# Reading a nanobody interface, swap by swap

The surface this nanobody covers combines an acidic loop with hydrophobic side chains on neighboring helices. It belongs to a response regulator transcription factor from Adlercreutzia, possibly just one domain of it. Every structure and binding effect here is computed, and none has been measured.

Target: MKREAERLQLAKSGYADSQLADPEVPQEPDIEALCAKAARTYDLTRREEDVLRLLVEGRTAPQIAEELVVSLNTVKTHVRNLYRKLGINRRADLACCLGS

Starting nanobody: QVQLVESGGGLVQAGDSLRLSCAASGRTSSISVMAWFRQAPGKEREFVAAIYLAAGLTYYADSVRGRFTISKDNAKNTVNLRMNSLKSEDTAIYYCAARGITRRGSVGSEENINYWGQGTQVTVSS

Co-folded model of the target and the binder:
């Protein structure tokens, strides 16, 4: 059902380009932007940034290895280095480092 | 297949607090985000709050920011919505929702939700 998309279109039909805020659209975190900011703040490599994004989205280490086409051991090394740079020791601590 | 069961709804007075819970069962490793939506009488269902289960990142509709808190319990298959400073306009059926780990798109859009609970009624009287 496309009710939400249709609702948004109907709400904007009379206000071409004039309505900037839509209270029905949530402020979902931009995971890519948050990870890019963390990479600058904590001096992450490109691979560590990619691993960070996938960890935030709930991927397991084997899934990350498959998606990035690297070995499982390489993923584990990236995770270890990433956590050291962030100053954390578990995935559940990522929210405080990424803010929101 | 994932089943979501809400609990904790009820009748309260304006200004009161209430805690909703959502228990997920089945193939719960297949979900990445859990969320709450609500539907007030005569209105379309609207997004309330969401949490990324792995990282703990949260976000909220503007109408509830600062009053509601979404969290997960120590059991990672249960998500709670603590609702403080309740108003009559918070009266609605509250639905637990989940997006699968491979699904893309905003959880705030109903079309990207893979699993829904049956809902629990919250009524706030003045």
């Amino acid at each position: 059902m496309k009710r939400e998309a249709e609702r948004l279109q109907l709400a904007k039909s009379g206000y071409a380009d004039s309505q900037l805020a839509d209270p029905e659209v949530p402020q979902e975190p931009d995971i890519e932007a948050l990870c890019a900011k963390a990479a600058r703040t904590y001096d992450l490599t490109r691979r560590e940034e990619d691993v960070l994004r996938l960890l935030v989205e709930g991927r397991t280490a084997p899934q990350i290895a498959e998606e990035l086409v690297v070995s499982l051991n390489t993923v584990k090394t990236h995770v270890r280095n990433l956590y050291r740079k962030l100053g954390i020791n578990r995935r559940a601590d990522l929210a405080c480092c990424l803010g929101s | 297949q994932v089943q979501l069961v809400e609990s904790g709804g009820g009748l309260v007075q304006a200004g009161d607090s209430l805690r909703l819970s959502c228990a997920a069962s089945g193939r719960t490793s297949s979900i990445s985000v859990m969320a709450w939506f609500r539907q007030a009488p005569g209105k379309e269902r609207e997004f309330v709050a969401a949490i990324y289960l792995a990282a703990g990142l949260t976000y909220y509709a503007d109408s509830v920011r600062g009053r509601f808190t979404i969290s997960k319990d120590n059991a990672k298959n249960t998500v709670n919505l603590r609702m403080n400073s309740l108003k009559s306009e918070d009266t609605a059926i509250y639905y637990c929702a989940a997006r699968g780990i491979t699904r893309r798109g905003s959880v705030g859009s109903e079309e990207n939700i893979n699993y829904w609970g049956q809902g629990t009624q919250v009524t706030v009287s003045s």

Numbering runs sequentially along each chain, without an antibody scheme. Swapped residues belong to the binder and their partners to the target. Each mutant is built on, and compared with, the best design so far.

## Mutant 1

In CDR2, Leu57 rests on target Ala95 and Leu98, and Tyr59 covers Pro26 through Pro29. In CDR3, Ser106 hydrogen-bonds to Glu28. What do Leu57→Val, Tyr59→Ile and Ser106→Thr do?

Prediction: The mutant binds more tightly, and all three swaps carry forward. The pose shifts: Val57 adds target Val56, Ile59 meets Pro29, Asp30 and Leu34, and Thr106 only grazes the acidic loop. Compact branched side chains may fit this hydrophobic surface better.

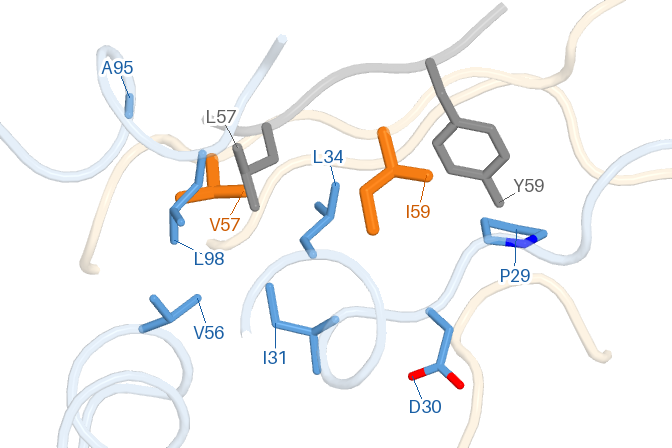
Leu57→Val and Tyr59→Ile near target Pro29, Leu34, Val56 and Leu98, with old side chains gray, new ones orange and target residues blue. Here and below, any dashes link polar atoms that lie close in one sampled model; the discussion ignores those that don't recur across predictions.

## Mutant 2

Ala54 grazes target Gly58 and Arg91, Val57 sits against Val56, Ala95 and Leu98, and Ser109 brushes Glu28. How do Ala54→Trp, Val57→Tyr and Ser109→Arg fare?

Prediction: The calculation strongly disfavors them and finds no reliable pose. Two added aromatic side chains may overcrowd CDR2.

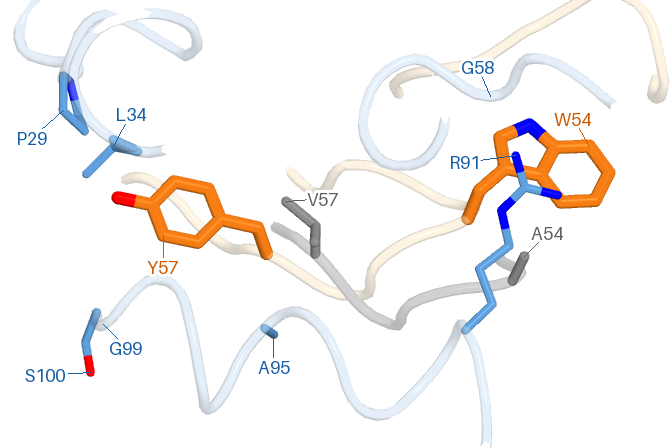
Val57→Tyr and Ala54→Trp near target Gly58, Arg91 and Ala95.

## Mutant 3

Ala55 nestles against target Val56 and Leu94, while Arg99 and Ser109 skim Glu57 and Glu28, respectively. What follows from Ala55→Pro, Arg99→Lys and Ser109→Asn?

Prediction: Affinity is much lower, with no convincing placement. Proline restricts the backbone and could distort CDR2.

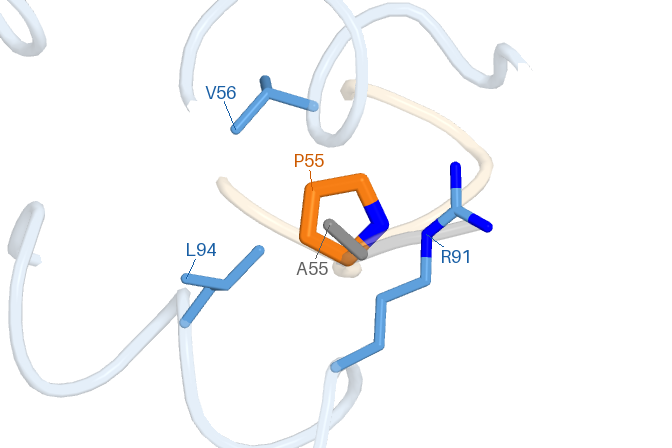
Ala55→Pro near target Val56, Arg91 and Leu94.

## Mutant 4

Tyr52 lies on target Ile31, Val56 and Glu57. Arg104 pairs with Glu67 but sits near positively charged Arg53, and Gly108 has no steady partner. What about Tyr52→Trp, Arg104→Tyr and Gly108→Arg?

Prediction: Affinity is essentially unchanged, so the swaps are dropped. Trp52 keeps the packing and hydrogen-bonds to Glu57, Tyr104 loses contact, and Arg108 grazes Asp30. Gains and losses may cancel.

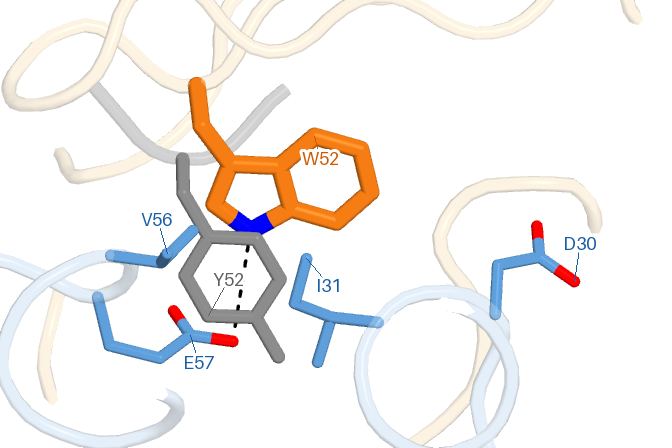
Tyr52→Trp near target Ile31, Val56 and Glu57.

## Mutant 5

Tyr52 covers target Ile31, Val56 and Glu57, Arg99 skims Glu57, and Gly108 is free. How does the complex take Tyr52→Arg, Arg99→Met and Gly108→Pro?

Prediction: It is greatly destabilized, and its pose is uncertain. Arginine may be a poor substitute for a ring on hydrophobic partners, or proline may bend CDR3.

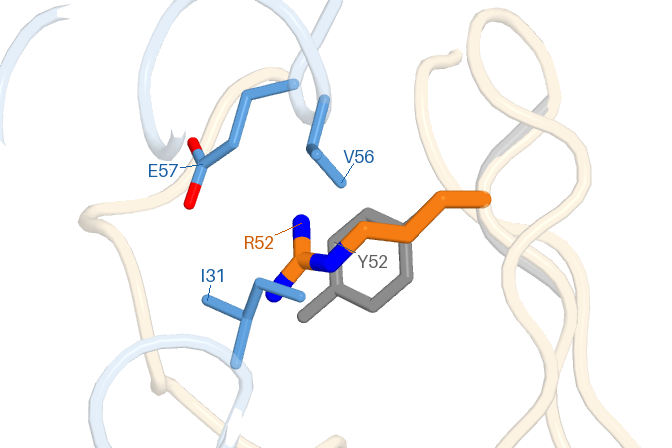
Tyr52→Arg near target Ile31, Val56 and Glu57, laid onto the earlier pose.

## Mutant 6

Ala55 and Val57 share the hydrophobic patch around target Val56, and Ile101 makes a backbone hydrogen bond to Arg59. Where do Ala55→Asp, Val57→Met and Ile101→Arg lead?

Prediction: The mutant is expected to be a far weaker binder. It docks differently, with Asp55 pairing with target Arg84, Met57 against Asn81, Arg84 and Lys85, and Arg101 unengaged. The cost of burying a charge may drive it off the original patch.

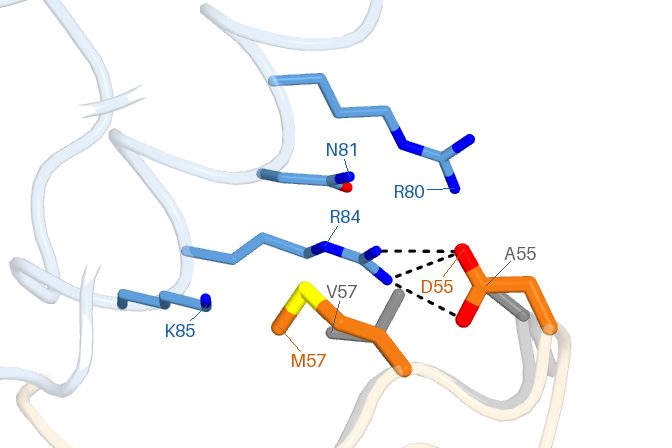
Val57→Met and Ala55→Asp near target Asn81, Arg84 and Lys85, with the old binder laid onto the new pose.

## Mutant 7

Ala54 lightly touches target Leu55, Val56, Gly58 and Arg91, and Ala55 contacts Val56 and Leu94. What is the effect of Ala54→Gln and Ala55→Ile?

Prediction: Binding is much weaker, and no dependable pose emerges. This turn probably has little spare room.

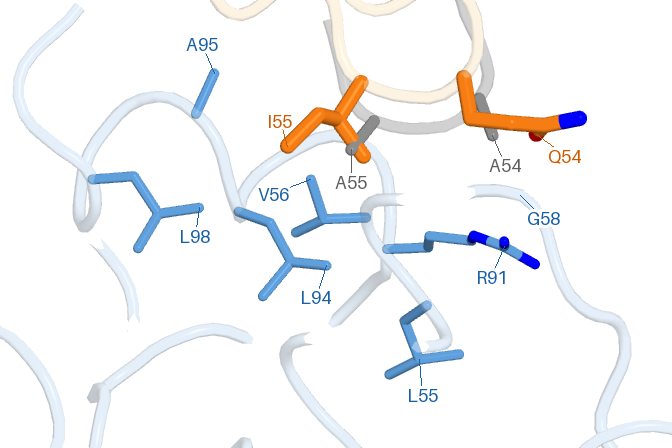
Ala55→Ile and Ala54→Gln near target Val56, Arg91 and Leu94.

## Mutant 8

Val57 touches target Val56, Ala95 and Leu98, while Val107 has no steady partner. What do Val57→Leu and Val107→Ala bring?

Prediction: Affinity is lower. Ala107 gains a backbone hydrogen bond to Glu28, but Leu57 holds only Leu98, and binder Ile59 loses Leu34. The shorter valine seems to seat CDR2 better.

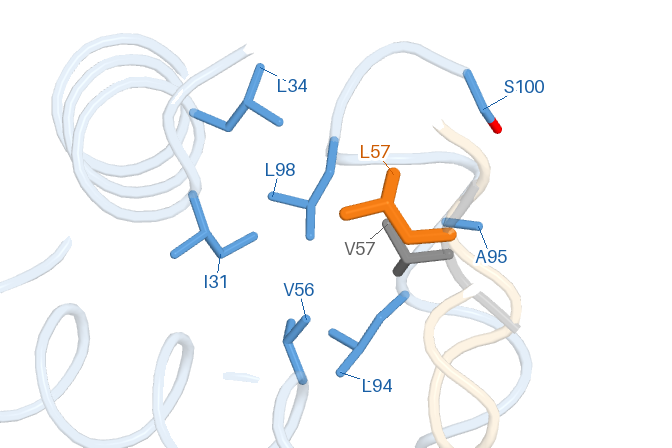
Val57→Leu near target Val56, Ala95 and Leu98.

## Mutant 9

Ala54 sits loosely by target Gly58 and Arg91, and Arg99 by Glu57. How do Ala54→Val and Arg99→Ile compare?

Prediction: The calculation disfavors the pair. Val54 settles against Gly58 and Arg91, binder Val107 reaches Pro29, and Ile99 has no steady partner. These contacts do not explain the decline.

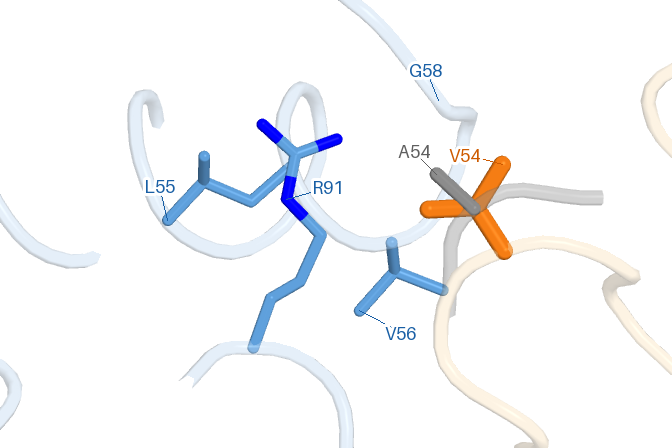
Ala54→Val near target Gly58 and Arg91.

## Mutant 10

Gly108 makes no lasting contact, and Ser109 brushes target Glu28. What happens with Gly108→Ile and Ser109→Asn?

Prediction: The complex is stabilized, and both swaps carry forward. Ile108 lies against Pro29 and forms a backbone-to-backbone hydrogen bond with it, while Asn109 only grazes Glu28. As the pose shifts, binder Thr106 bonds to Asp30, Thr58 bonds to Ser100, and Val57 reaches Leu94, though Arg104 leaves Glu67. Replacing flexible glycine may steady CDR3 along the acidic loop.

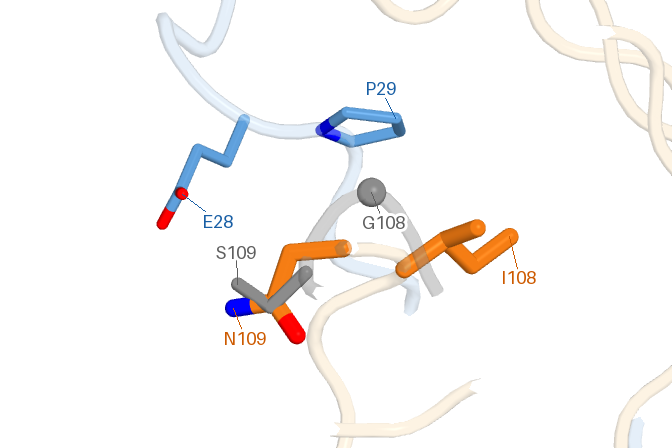
Gly108→Ile and Ser109→Asn near target Glu28 and Pro29.

## Mutant 11

Tyr52 rests on target Ile31, Val56 and Glu57, and Gly56 skims Ala95. Thr106 bonds to Asp30 and leans on Ile31 and Glu32. What comes of Tyr52→Asp, Gly56→Trp and Thr106→Asn?

Prediction: The mutant binds far more weakly, with no trustworthy pose. Aspartate could repel target Glu57, and tryptophan may not fit where glycine does.

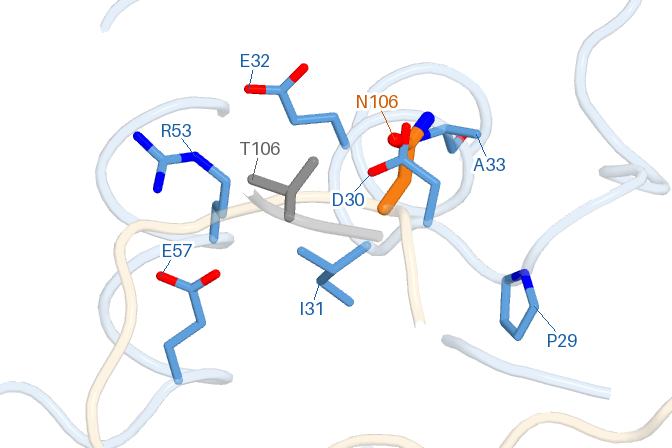
Thr106→Asn near target Asp30, Ile31 and Glu32, laid onto the earlier pose.

## Mutant 12

Ala55 meets target Val56 and Leu94, and Thr106 holds Asp30, Ile31 and Glu32. How do Ala55→Ile and Thr106→His perform?

Prediction: Affinity falls sharply. Ile55 adds Arg91, and His106 gains a backbone bond with Ile31 but only packs against Asp30, without threonine's hydrogen bond. Binder Val57 trades Leu94 for Ala95, and Thr58 loses Ser100. The extra bulk may lever CDR2 out of place.

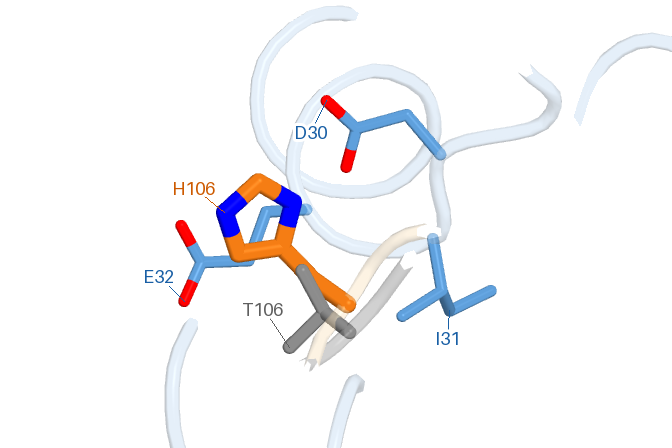
Thr106→His near target Asp30, Ile31 and Glu32, with the old binder laid onto the new pose.

## Mutant 13

The binder's Ile31 and Met34, in CDR1, have no steady target contact, while Val107 lies against Glu28 and Asp30. What results from Ile31→Thr, Met34→Thr and Val107→Thr?

Prediction: The calculation heavily disfavors this mutant. The CDR1 threonines remain unengaged, Thr107 keeps only Glu28, and the bonds from binder Thr58 to Ser100 and Thr106 to Asp30 disappear. Met34 typically points into a nanobody's core, so the effect may be indirect.

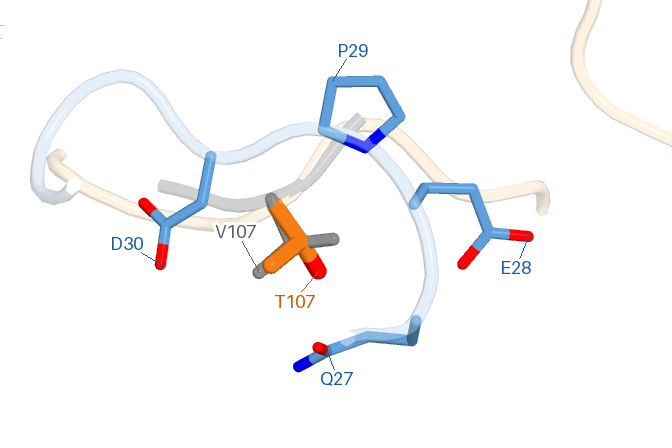
Val107→Thr near target Glu28, Pro29 and Asp30.

## Mutant 14

Ala55 touches target Val56 and Leu94, and Ile108 grips Pro29. What do Ala55→Trp and Ile108→Leu change?

Prediction: They severely destabilize the complex, leaving its pose unresolved. Tryptophan is probably too large for alanine's niche, though leucine may contribute.

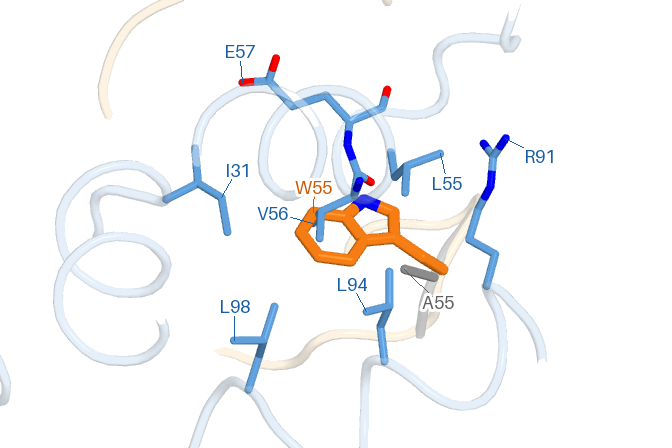
Ala55→Trp near target Val56, Arg91 and Leu94, laid onto the earlier pose.

## Mutant 15

Tyr52 and Ala55 both contact target Val56, and Arg103 forms a salt bridge with Glu67. What is the response to Tyr52→Ala, Ala55→Gly and Arg103→Lys?

Prediction: A much weaker binder is expected, with no clear placement. Trimming both CDR2 side chains likely strips away hydrophobic packing.

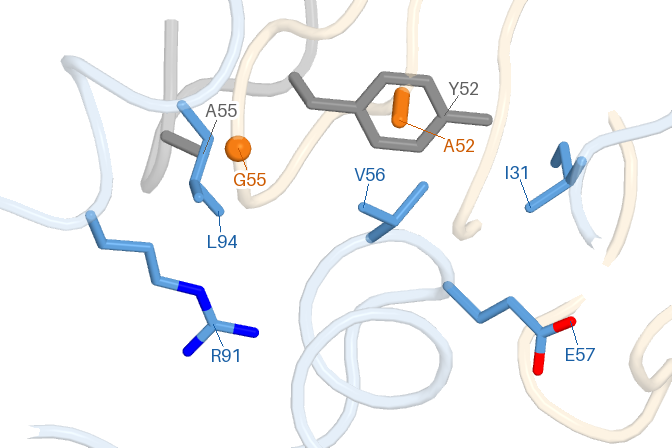
Ala55→Gly and Tyr52→Ala near target Ile31, Val56 and Leu94.

## Mutant 16

Tyr52 covers target Ile31, Val56 and Glu57, Val57 meets Val56, Leu94 and Leu98, and Thr106 bonds to Asp30. How do Tyr52→Ile, Val57→Leu and Thr106→Asn turn out?

Prediction: Affinity is far lower, and the pose is unreliable. Hydrophobicity without a flat ring may not suffice at 52, although both other swaps also appear in earlier disfavored mutants.

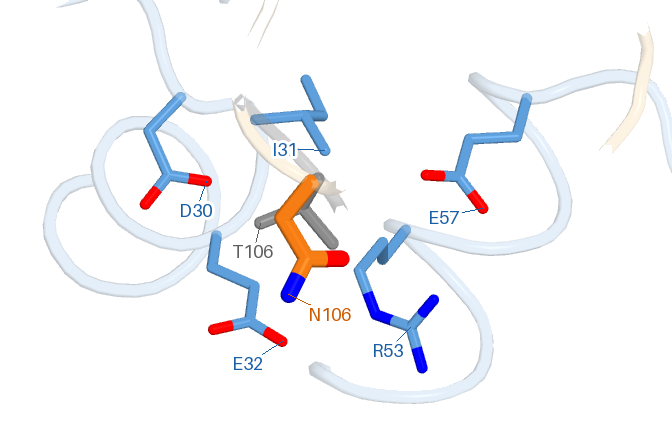
Thr106→Asn near target Asp30, Ile31 and Glu32, laid onto the earlier pose.

## Mutant 17

Binder Ile31 has no steady partner, Arg99 skims target Glu57, and Val107 lies against Glu28 and Asp30. What follows from Ile31→Thr, Arg99→Lys and Val107→Thr?

Prediction: The mutant binds more tightly, and all three swaps are kept. Thr107 retains Glu28 and hydrogen-bonds to Asp30, plausibly because it adds a hydroxyl to valine's shape. Thr31 and Lys99 make no steady contact. Mutant 13 shares two of these swaps, so the contrast suggests that Met34 matters, that Lys99 helps, or both.

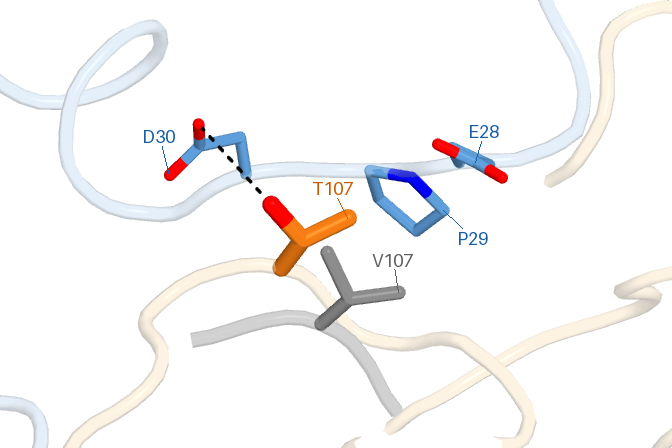
Val107→Thr near target Glu28, Pro29 and Asp30.

## What this target wants

The best design overall is mutant 17, which includes the swaps of mutants 1 and 10. It has a confidently modelled interface and is predicted to bind much more tightly than the starting nanobody.

Final nanobody: QVQLVESGGGLVQAGDSLRLSCAASGRTSSTSVMAWFRQAPGKEREFVAAIYLAAGVTIYADSVRGRFTISKDNAKNTVNLRMNSLKSEDTAIYYCAAKGITRRGTTINEENINYWGQGTQVTVSS

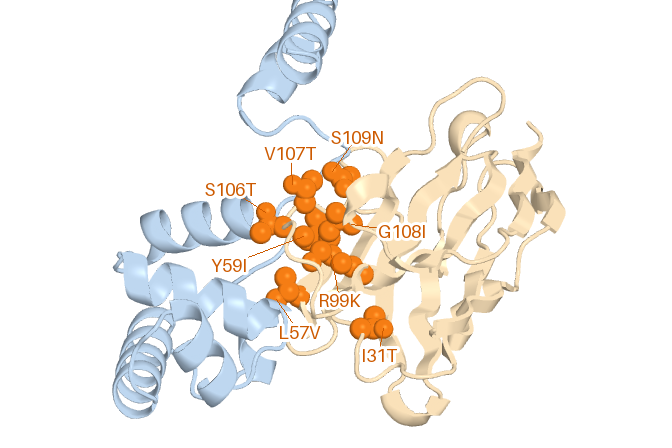
The final complex, with the target pale blue, the binder pale orange and side chains that differ from the start as orange spheres.

Because the swaps come in groups, each position's role is an inference. On the hydrophobic patch of target Ile31, Val56, Leu94 and Leu98, the predictions favor a close-fitting CDR2: an aromatic ring at 52, alanine at 54 and 55, and valine at 57. Alongside it, binder Thr58, Tyr60 and Arg65 hydrogen-bond to target Ser100.

Along the acidic loop, they favor isoleucines at binder positions 59 and 108 against Pro29, and threonines at 106 and 107 bonding to Asp30. The salt bridge from binder Arg104 to target Glu67 is present in the final model but appears dispensable.

The predictions argue against bulk at 54 through 57, against proline, glycine or aspartate at 55, and against giving up the ring at 52. They also suggest leaving the binder's Met34 alone, even though it has no steady contact with the target.